The target is a DUF5318 domain-containing protein from Actinomycetota, or possibly one domain of it. Its binding site is a largely aromatic and aliphatic surface of β-strands, bordered by loops and a stretch of helix.

Target sequence: MLATVDYTLAKRALLNDVRTGMTSWTDVCDAHPELMRAAKHVGESSRRDCPVCSKTKLRLVTYVYGDGLREENGRVWPLDVGLSMAADRPGSWCYVVEVCVECQWNHLSEAFVARAV

The binder is an antibody Fv, which starts as: VH: DVQLQESGPSLVKPSQTLSLTCSVTGDSVTRNLWSWIRKFPGNRLEYMGYVAAFDLTGYNPSLKSRISITRDTSKNQYYLDLNSVTTEDTATYYCANFLLKYWGQGTLVTVSA VL: DIVLTQSPATLSVTPGNSVSLSCRASQSIIANFHWYQQKSHESPRLLIKYTSELESGIPSRFSGSGSGTDFTLSINSVETEDFGMYFCQQSDPGTVTFGGGTKLEIK

Predicted structure:
């Protein structure tokens, strides 16, 4: 069973601030270089266009945090692998980040907590 | 051995920004979720928020846009900024890691004119 | 938000007796339910993680149980060092909340 948090409302609010000039687009298109490498090399394709530049489809990068993960804690995985790892470790947090490899937009998309079966 | 230590001012005036530093040893701020928690007079605990890999954050909705949690990986530190404080922000502030297993010793911040 | 309601607010006990502390959640907790102890002038100390897993170094007289919305911390044969505050805490994604606490004091 999964508890899921959806960041769509937070994303819409941030994009509205960019559209109205309250926040610069360069302040939201600031993906960390390691996140950019992860998005390019281990990220999953999605069907969603980048909401800032519209030049490419967003990549999804999954992070898993949990007790007992040690060196694997906070590492990046493909979504299906990350969900499987979280399911094997009750209480692990699985964060999905959307990334644009063209303009460096990045935002939380979802977060999950999984429990043992 | 993970150790966390809070530092910053013990007195802040209303309407100012409260700024605290957590210094981390024994782990890297790049690898975990790093949290701020506060304890009010009367022993009530409030989770304030976290910063995680790639500067991802999650904040307590009650703190809305007043809070910012950031990190400096070169110094192995992370920070709390709480804007526009009032006397109701008087509390002992703690930094802590994922699962809130390792806590700093806490620092009392008083908001008073 | 998930509200955690602890009862009783204060629990007076003679050392050697056993007690149970209750925490009720406003919504079901999936996995991340934990218990903390805080003594005067100390930082909180993790006692029980994931409802029932005893943290390393915590005496076996402490135990946790429960599921869904109802959780219990039990202390068998309370010792004088056990007096202080006890907090339940949940860490589901998007929200992290603490209970209001139960003060365990000598009768």

The prefixes H: and L: mark the heavy and light chains, each numbered sequentially, and unprefixed residue numbers belong to the target. Every structure and binding outcome here is a computational prediction, not a measurement.

Initially, H:Leu33 and H:Phe98 rest against Tyr65 and Trp93, H:Phe54 reaches the helix at Glu34 and Leu35, and L:Lys49 forms a salt bridge with Asp67. Each mutant is built from and compared with the template, the best design so far.

## Mutant 1

The variant with H:Leu33 to Ile and L:Tyr50 to Leu is predicted to be a worse binder than the template. In CDR-H1, H:Leu33 lies against Tyr65 and Trp93, while L:Tyr50 in CDR-L2 meets Asp67. The mutant cannot be placed reliably on the target, so its contacts are unknown. The template stays.

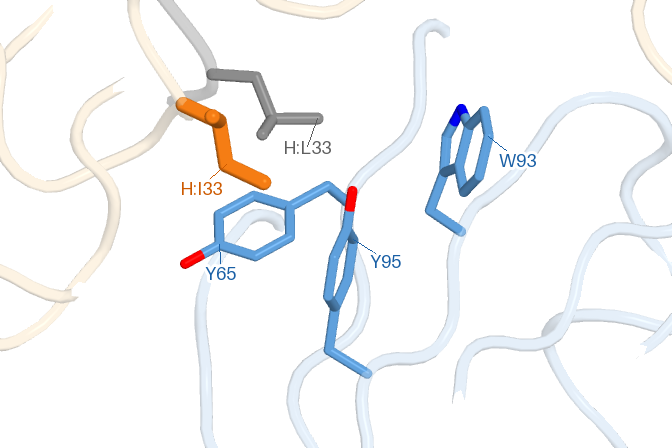
H:Leu33 to Ile, with the old side chain in gray, the new one in orange, and target residues Tyr65, Trp93 and Tyr95 in blue. In every panel, a dashed line is a polar contact in that particular model; only those that persist from model to model count as bonds in the text.

## Mutant 2

The form with H:Asn32 to Asp and H:Asp55 to Leu is expected to grip the target more tightly. H:Asp32 loses the asparagine's hydrogen bond to Asn73, but neighboring H:Arg31 gains a backbone hydrogen bond there, while approaching the like-charged Arg75. Neither side chain at H:55, in CDR-H2, makes a steady contact, so the contacts do not readily explain the gain. Both mutations are carried forward.

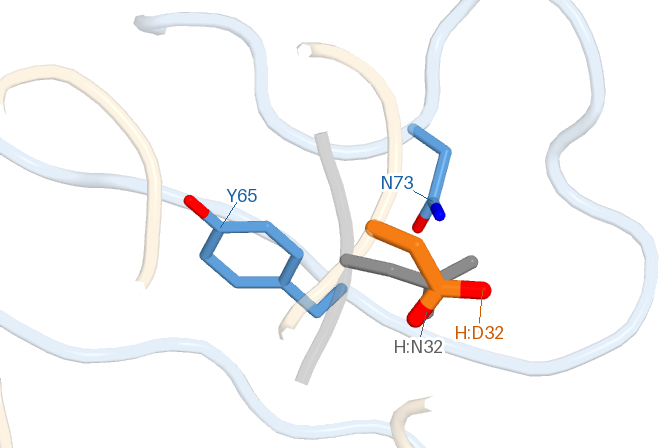
H:Asn32 to Asp, with target residues Tyr65 and Asn73.

## Mutant 3

The computed effect on affinity of L:Ile30 to Val with L:Asp92 to Ser is strongly beneficial. In CDR-L1, valine exchanges contacts with Ala3, Val113 and Arg115 for Leu2. In CDR-L3, serine, like the aspartate, only grazes the target. Meanwhile, H:Tyr50 gains contact with Tyr95, and H:Leu55 with His107 and Leu108. Shedding bulk and charge from the light chain may let CDR-H2 settle onto the strands. Both mutations enter the template.

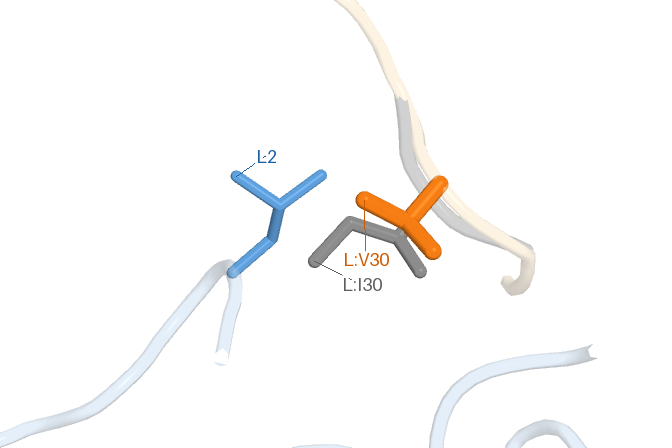
L:Ile30 to Val near target Leu2, with the old binder laid onto the new pose.

## Mutant 4

The binder bearing H:Thr57 to Ile and L:Tyr50 to Leu outperforms the template in the prediction. Position H:57 in CDR-H2 has no lasting contact before or after. L:Leu50 gives up the tyrosine's packing against Asp67 and just brushes Pro90 and Gly91, while L:Val30 leaves Leu2. These changes do not account for the improvement. Both mutations are kept.

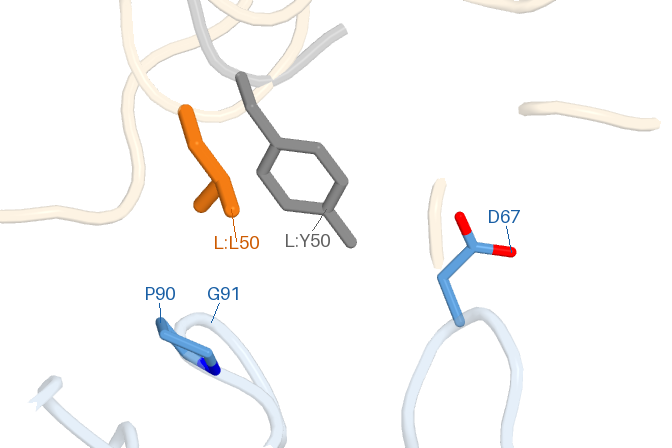
L:Tyr50 to Leu, with target residues Asp67, Pro90 and Gly91.

## Mutant 5

The variant with H:Leu56 to Thr and L:Lys49 to Glu looks, as modelled, like a far worse binder than the template. It has no dependable pose, but the old contacts suggest why it suffers. H:Leu56 nestles among Tyr63, Tyr65, Tyr95 and Leu108, which a smaller, polar threonine would cover poorly. Glutamate at framework position L:49 would replace the salt bridge to Asp67 with repulsion. Neither mutation is kept.

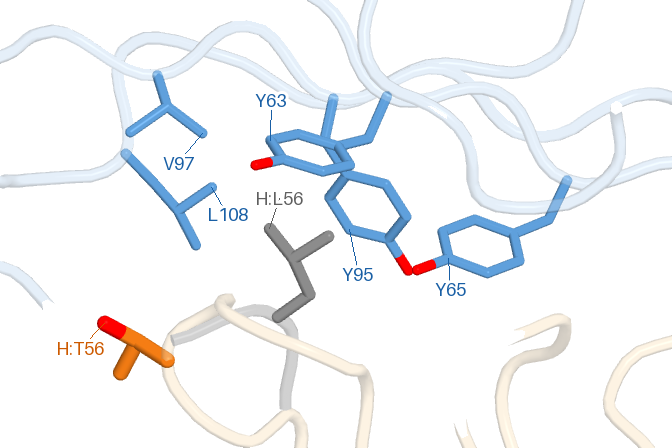
H:Leu56 to Thr, laid onto the earlier pose among target residues Tyr63, Tyr65, Tyr95 and Leu108.

## Mutant 6

The form with H:Leu33 to Ile and H:Phe54 to Tyr is predicted to grip far less tightly. Isoleucine keeps Tyr65 and Tyr95 but loses Trp93. Tyrosine keeps Glu34, Leu35 and Tyr63 but loses His32. Although H:Arg31 gains Glu71, H:Leu55 leaves Val97 and H:Ala53 loses its backbone hydrogen bond to Tyr65. These conservative mutations together seem to unsettle CDR-H2, and the template stands.

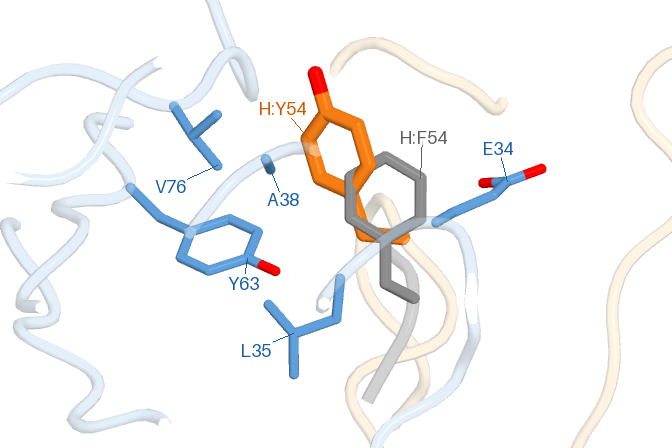
H:Phe54 to Tyr near target Glu34, Leu35 and Tyr63, with the old binder laid onto the new pose.

## Mutant 7

The expected effect on affinity of H:Tyr50 to Trp with L:Pro93 to Trp is severely detrimental. Both original residues lie against Trp93 and Tyr95. The tyrosine also hydrogen-bonds to Tyr95, and the CDR-L3 proline reaches Ala111 and Phe112. No trustworthy pose emerges, but two bulky indoles plausibly overcrowd this shared surface. The pair is discarded.

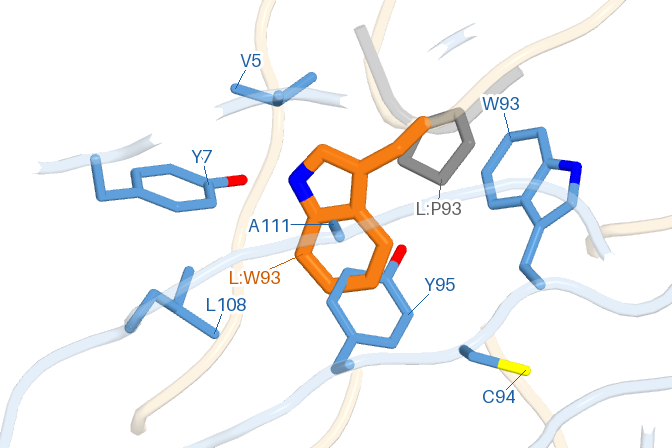
L:Pro93 to Trp, laid onto the earlier pose near target Val5, Trp93, Tyr95 and Ala111.

## Mutant 8

The binder bearing H:Phe54 to Tyr and L:Gly94 to Asp is computed to underperform the template by a wide margin. Where phenylalanine sits against His32, Glu34, Leu35 and Tyr63, tyrosine only skims Glu34 and Tyr63, perhaps because its hydroxyl is hard to accommodate. In CDR-L3, aspartate loses the glycine's faint contact with Val5, and L:Val96 parts from Trp93. The template is unchanged.

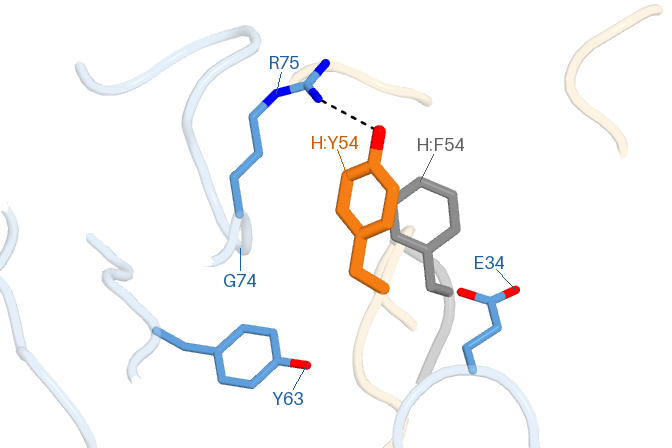
H:Phe54 to Tyr near target Glu34, Tyr63, Gly74 and Arg75, with the old binder laid onto the new pose.

## Mutant 9

The variant with H:Ala53 to Leu and H:Phe54 to Tyr looks like a much worse binder in the prediction. Here tyrosine retains the phenylalanine's partners, so displacement of the ring cannot be a general explanation. H:Leu53 loses the backbone hydrogen bond to Tyr65 and scarcely reaches Tyr63. H:Ala52 also leaves Tyr65, and H:Leu33 and H:Tyr50 leave Trp93, suggesting that the enlarged loop seats poorly. Both mutations are dropped.

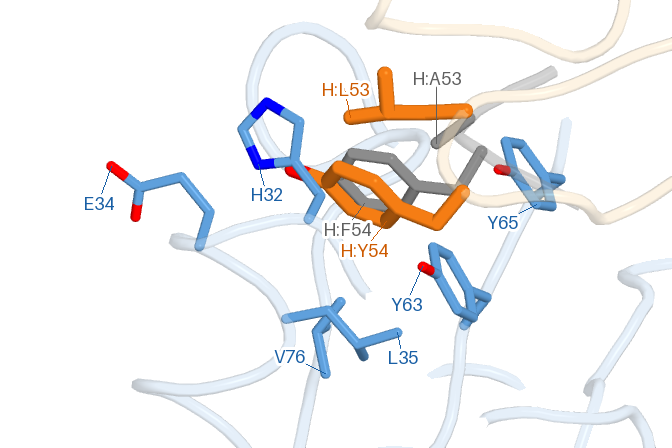
H:Ala53 to Leu and H:Phe54 to Tyr, with target residues His32, Glu34, Leu35, Tyr63 and Tyr65.

## Mutant 10

The form with H:Leu33 to Ile and H:Phe98 to Glu is expected to grip about as tightly as the template. Isoleucine holds Tyr65 and Trp93 but loses Tyr95, and the H:Ala53 backbone bond disappears. In CDR-H3, glutamate gives up Tyr65 and Gly66 but stays against Trp93 and adds a hydrogen bond to it, which may offset the losses. The template is retained.

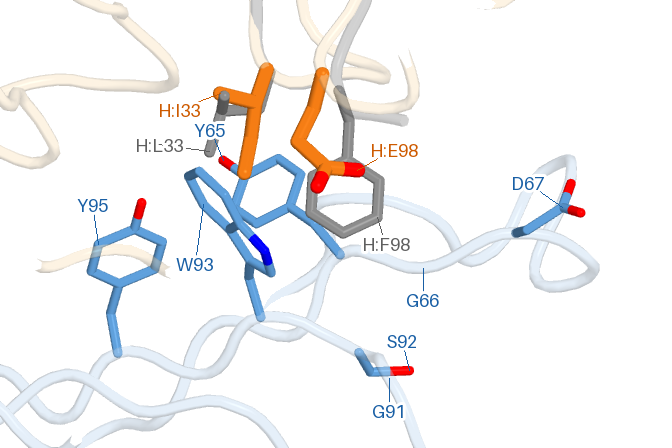
H:Leu33 to Ile and H:Phe98 to Glu, with target residues Tyr65, Gly66, Trp93 and Tyr95.

## Mutant 11

The predicted effect on affinity of H:Ala52 to Ile with L:Ser92 to Ile is strongly detrimental. H:Ile52 adds Tyr95 to the alanine's contact with Tyr65, while L:92 remains in only glancing contact. However, the hydrogen bonds from H:Tyr50 to Tyr95 and H:Ala53 to Tyr65 vanish, and H:Leu56 leaves Tyr63. The added bulk may wedge neighboring residues away from their partners. Neither mutation is adopted.

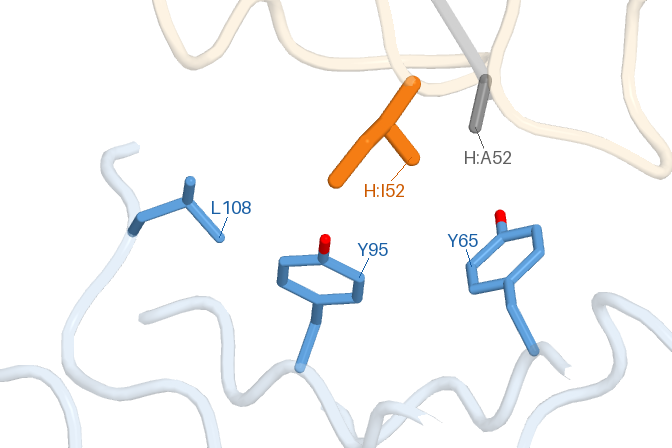
H:Ala52 to Ile, with target residues Tyr65, Tyr95 and Leu108.

## Mutant 12

The binder bearing H:Asp32 to His and H:Leu33 to Lys falls far short of the template in the model. H:Asp32 only brushes Tyr65 and Asn73, whereas H:Leu33 sits among Tyr65, Trp93 and Tyr95. Burying a charged lysine there is a plausible penalty, although the mutant's pose is uncertain and histidine may contribute. The template stays.

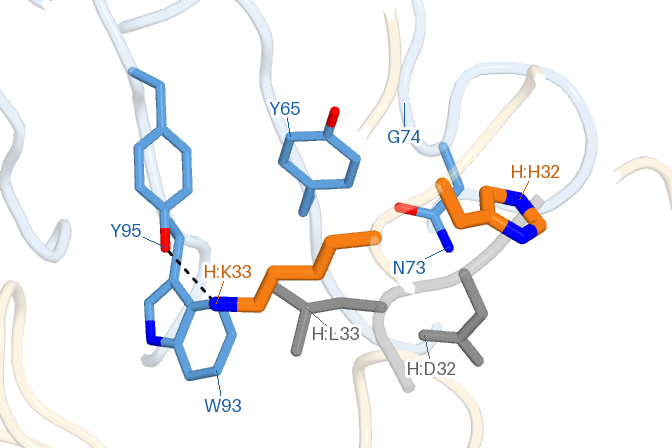
H:Asp32 to His and H:Leu33 to Lys, with target residues Tyr65, Asn73, Trp93 and Tyr95.

## Mutant 13

The variant with H:Arg31 to Leu and L:Val96 to Met is predicted to be a far worse binder. In CDR-H1, leucine preserves the backbone hydrogen bond to Asn73 and adds packing against Glu71 and Asn73. In CDR-L3, methionine meets Trp93 as valine does. The contacts leave the decline unexplained, and both mutations are set aside.

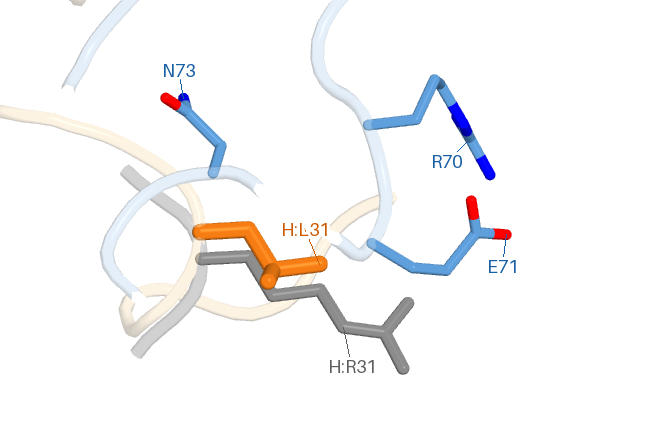
H:Arg31 to Leu, with target residues Arg70, Glu71 and Asn73.

## Mutant 14

The form with L:Ser28 to Asn and L:Ser92 to Arg is computed to hold the target about as tightly as the template. Position L:28 in CDR-L1 makes no steady contact either way. Arginine rests on Ala3, which serine only grazes, and L:Ala31 gains Val113 as L:Pro93 loses Tyr95. This edge of the site apparently has room for a long, flexible side chain. The template is unchanged.

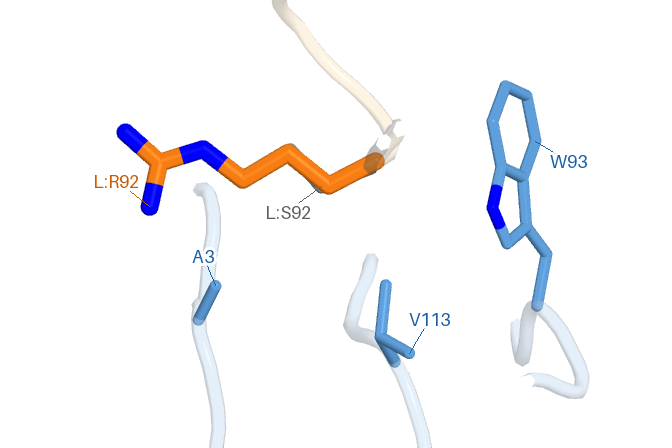
L:Ser92 to Arg, with target residues Ala3, Trp93 and Val113.

## Mutant 15

The modelled effect on affinity of H:Ala53 to Val with L:Pro93 to Asn is highly detrimental. With no reliable pose, only the old contacts offer clues. Branched valine may disturb the backbone bond to Tyr65, and polar asparagine may be a poor substitute for proline's rigid ring against Trp93, Tyr95, Ala111 and Phe112. Neither is carried forward.

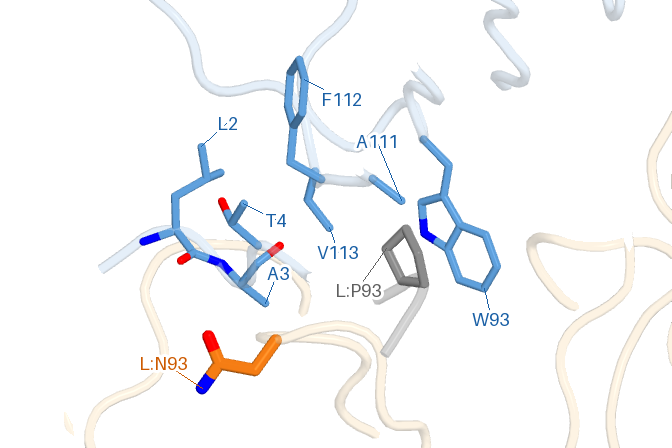
L:Pro93 to Asn, laid onto the earlier pose near target Trp93, Ala111, Phe112 and Val113.

## Mutant 16

The binder bearing H:Tyr50 to Trp and L:Asn32 to Asp is expected to underperform the template greatly. Tryptophan is larger than tyrosine and lacks its hydroxyl, endangering the hydrogen bond to Tyr95. Aspartate puts a charge where CDR-L1 lightly touches nonpolar Val113. Either could matter, but the mutant's placement is too uncertain to tell. The template stands.

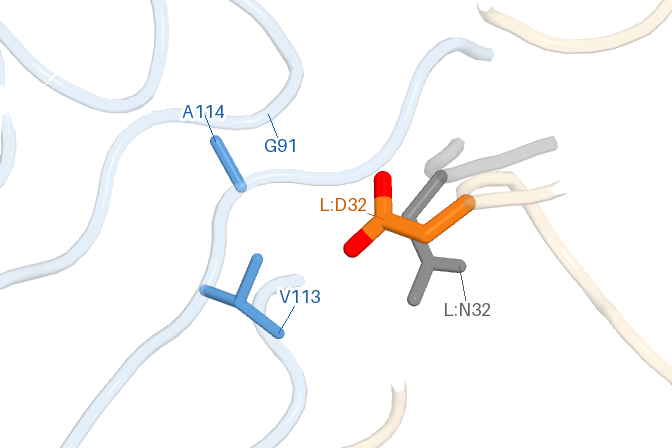
L:Asn32 to Asp, with target residues Gly91, Val113 and Ala114.

## Mutant 17

The variant with H:Leu33 to Ile and H:Ala53 to Ile looks, as computed, like a far worse binder. H:Ile33 keeps only Tyr65, and H:Ile53 trades the backbone bond for contact with Tyr63 and Gly74. The pose shifts, creating a salt bridge from H:Lys101 to Asp67 but breaking the hydrogen bonds of H:Arg31 and H:Tyr50. The new contacts apparently cannot replace the central fit, and the mutations are dropped.

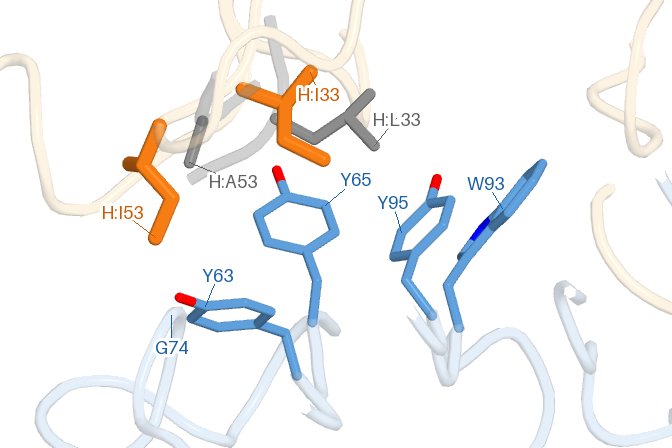
H:Leu33 to Ile and H:Ala53 to Ile, with target residues Tyr63, Tyr65, Gly74, Trp93 and Tyr95.

## The resulting design

The best design is mutant 4, which has a confidently modelled interface and is predicted to bind far better than the start. It carries H:Asn32 to Asp, H:Asp55 to Leu, H:Thr57 to Ile, L:Ile30 to Val, L:Tyr50 to Leu and L:Asp92 to Ser.

Final sequence: VH: DVQLQESGPSLVKPSQTLSLTCSVTGDSVTRDLWSWIRKFPGNRLEYMGYVAAFLLIGYNPSLKSRISITRDTSKNQYYLDLNSVTTEDTATYYCANFLLKYWGQGTLVTVSA VL: DIVLTQSPATLSVTPGNSVSLSCRASQSIVANFHWYQQKSHESPRLLIKLTSELESGIPSRFSGSGSGTDFTLSINSVETEDFGMYFCQQSSPGTVTFGGGTKLEIK

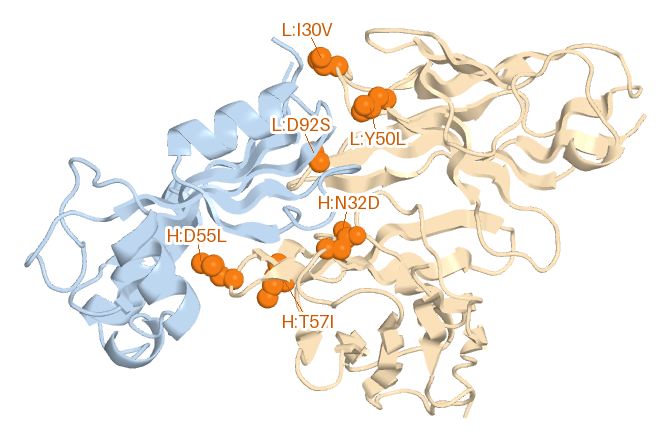
The final complex, with the target in pale blue, the binder in pale orange and side chains that differ from the start as orange spheres.

The predictions favor a binder that covers Tyr65, Trp93 and Tyr95 with closely fitting aliphatic and aromatic side chains: H:Leu33, H:Tyr50, H:Leu56, H:Phe98, L:Pro93 and L:Val96. Around this center, they favor phenylalanine at H:54 against the helix, leucine at H:55 beside Val97, His107 and Leu108, and a positive charge at L:49 facing Asp67. Small residues at H:52 and H:53 appear to help CDR-H2 keep its hydrogen bonds to Tyr65 and Tyr95. The predicted gains come from mutations around the rim that leave the central residues in place.

Because the mutations come in pairs, individual preferences remain inferences. Glutamate at H:98 and arginine at L:92 are each tolerated in one pairing, while isoleucine at H:33 is tolerated only alongside that glutamate. The predictions argue against bulk at H:52 or H:53, tyrosine at H:54, tryptophan at H:50, replacement of L:Pro93, charged or polar side chains at H:33 or H:56, and an acidic residue at L:49.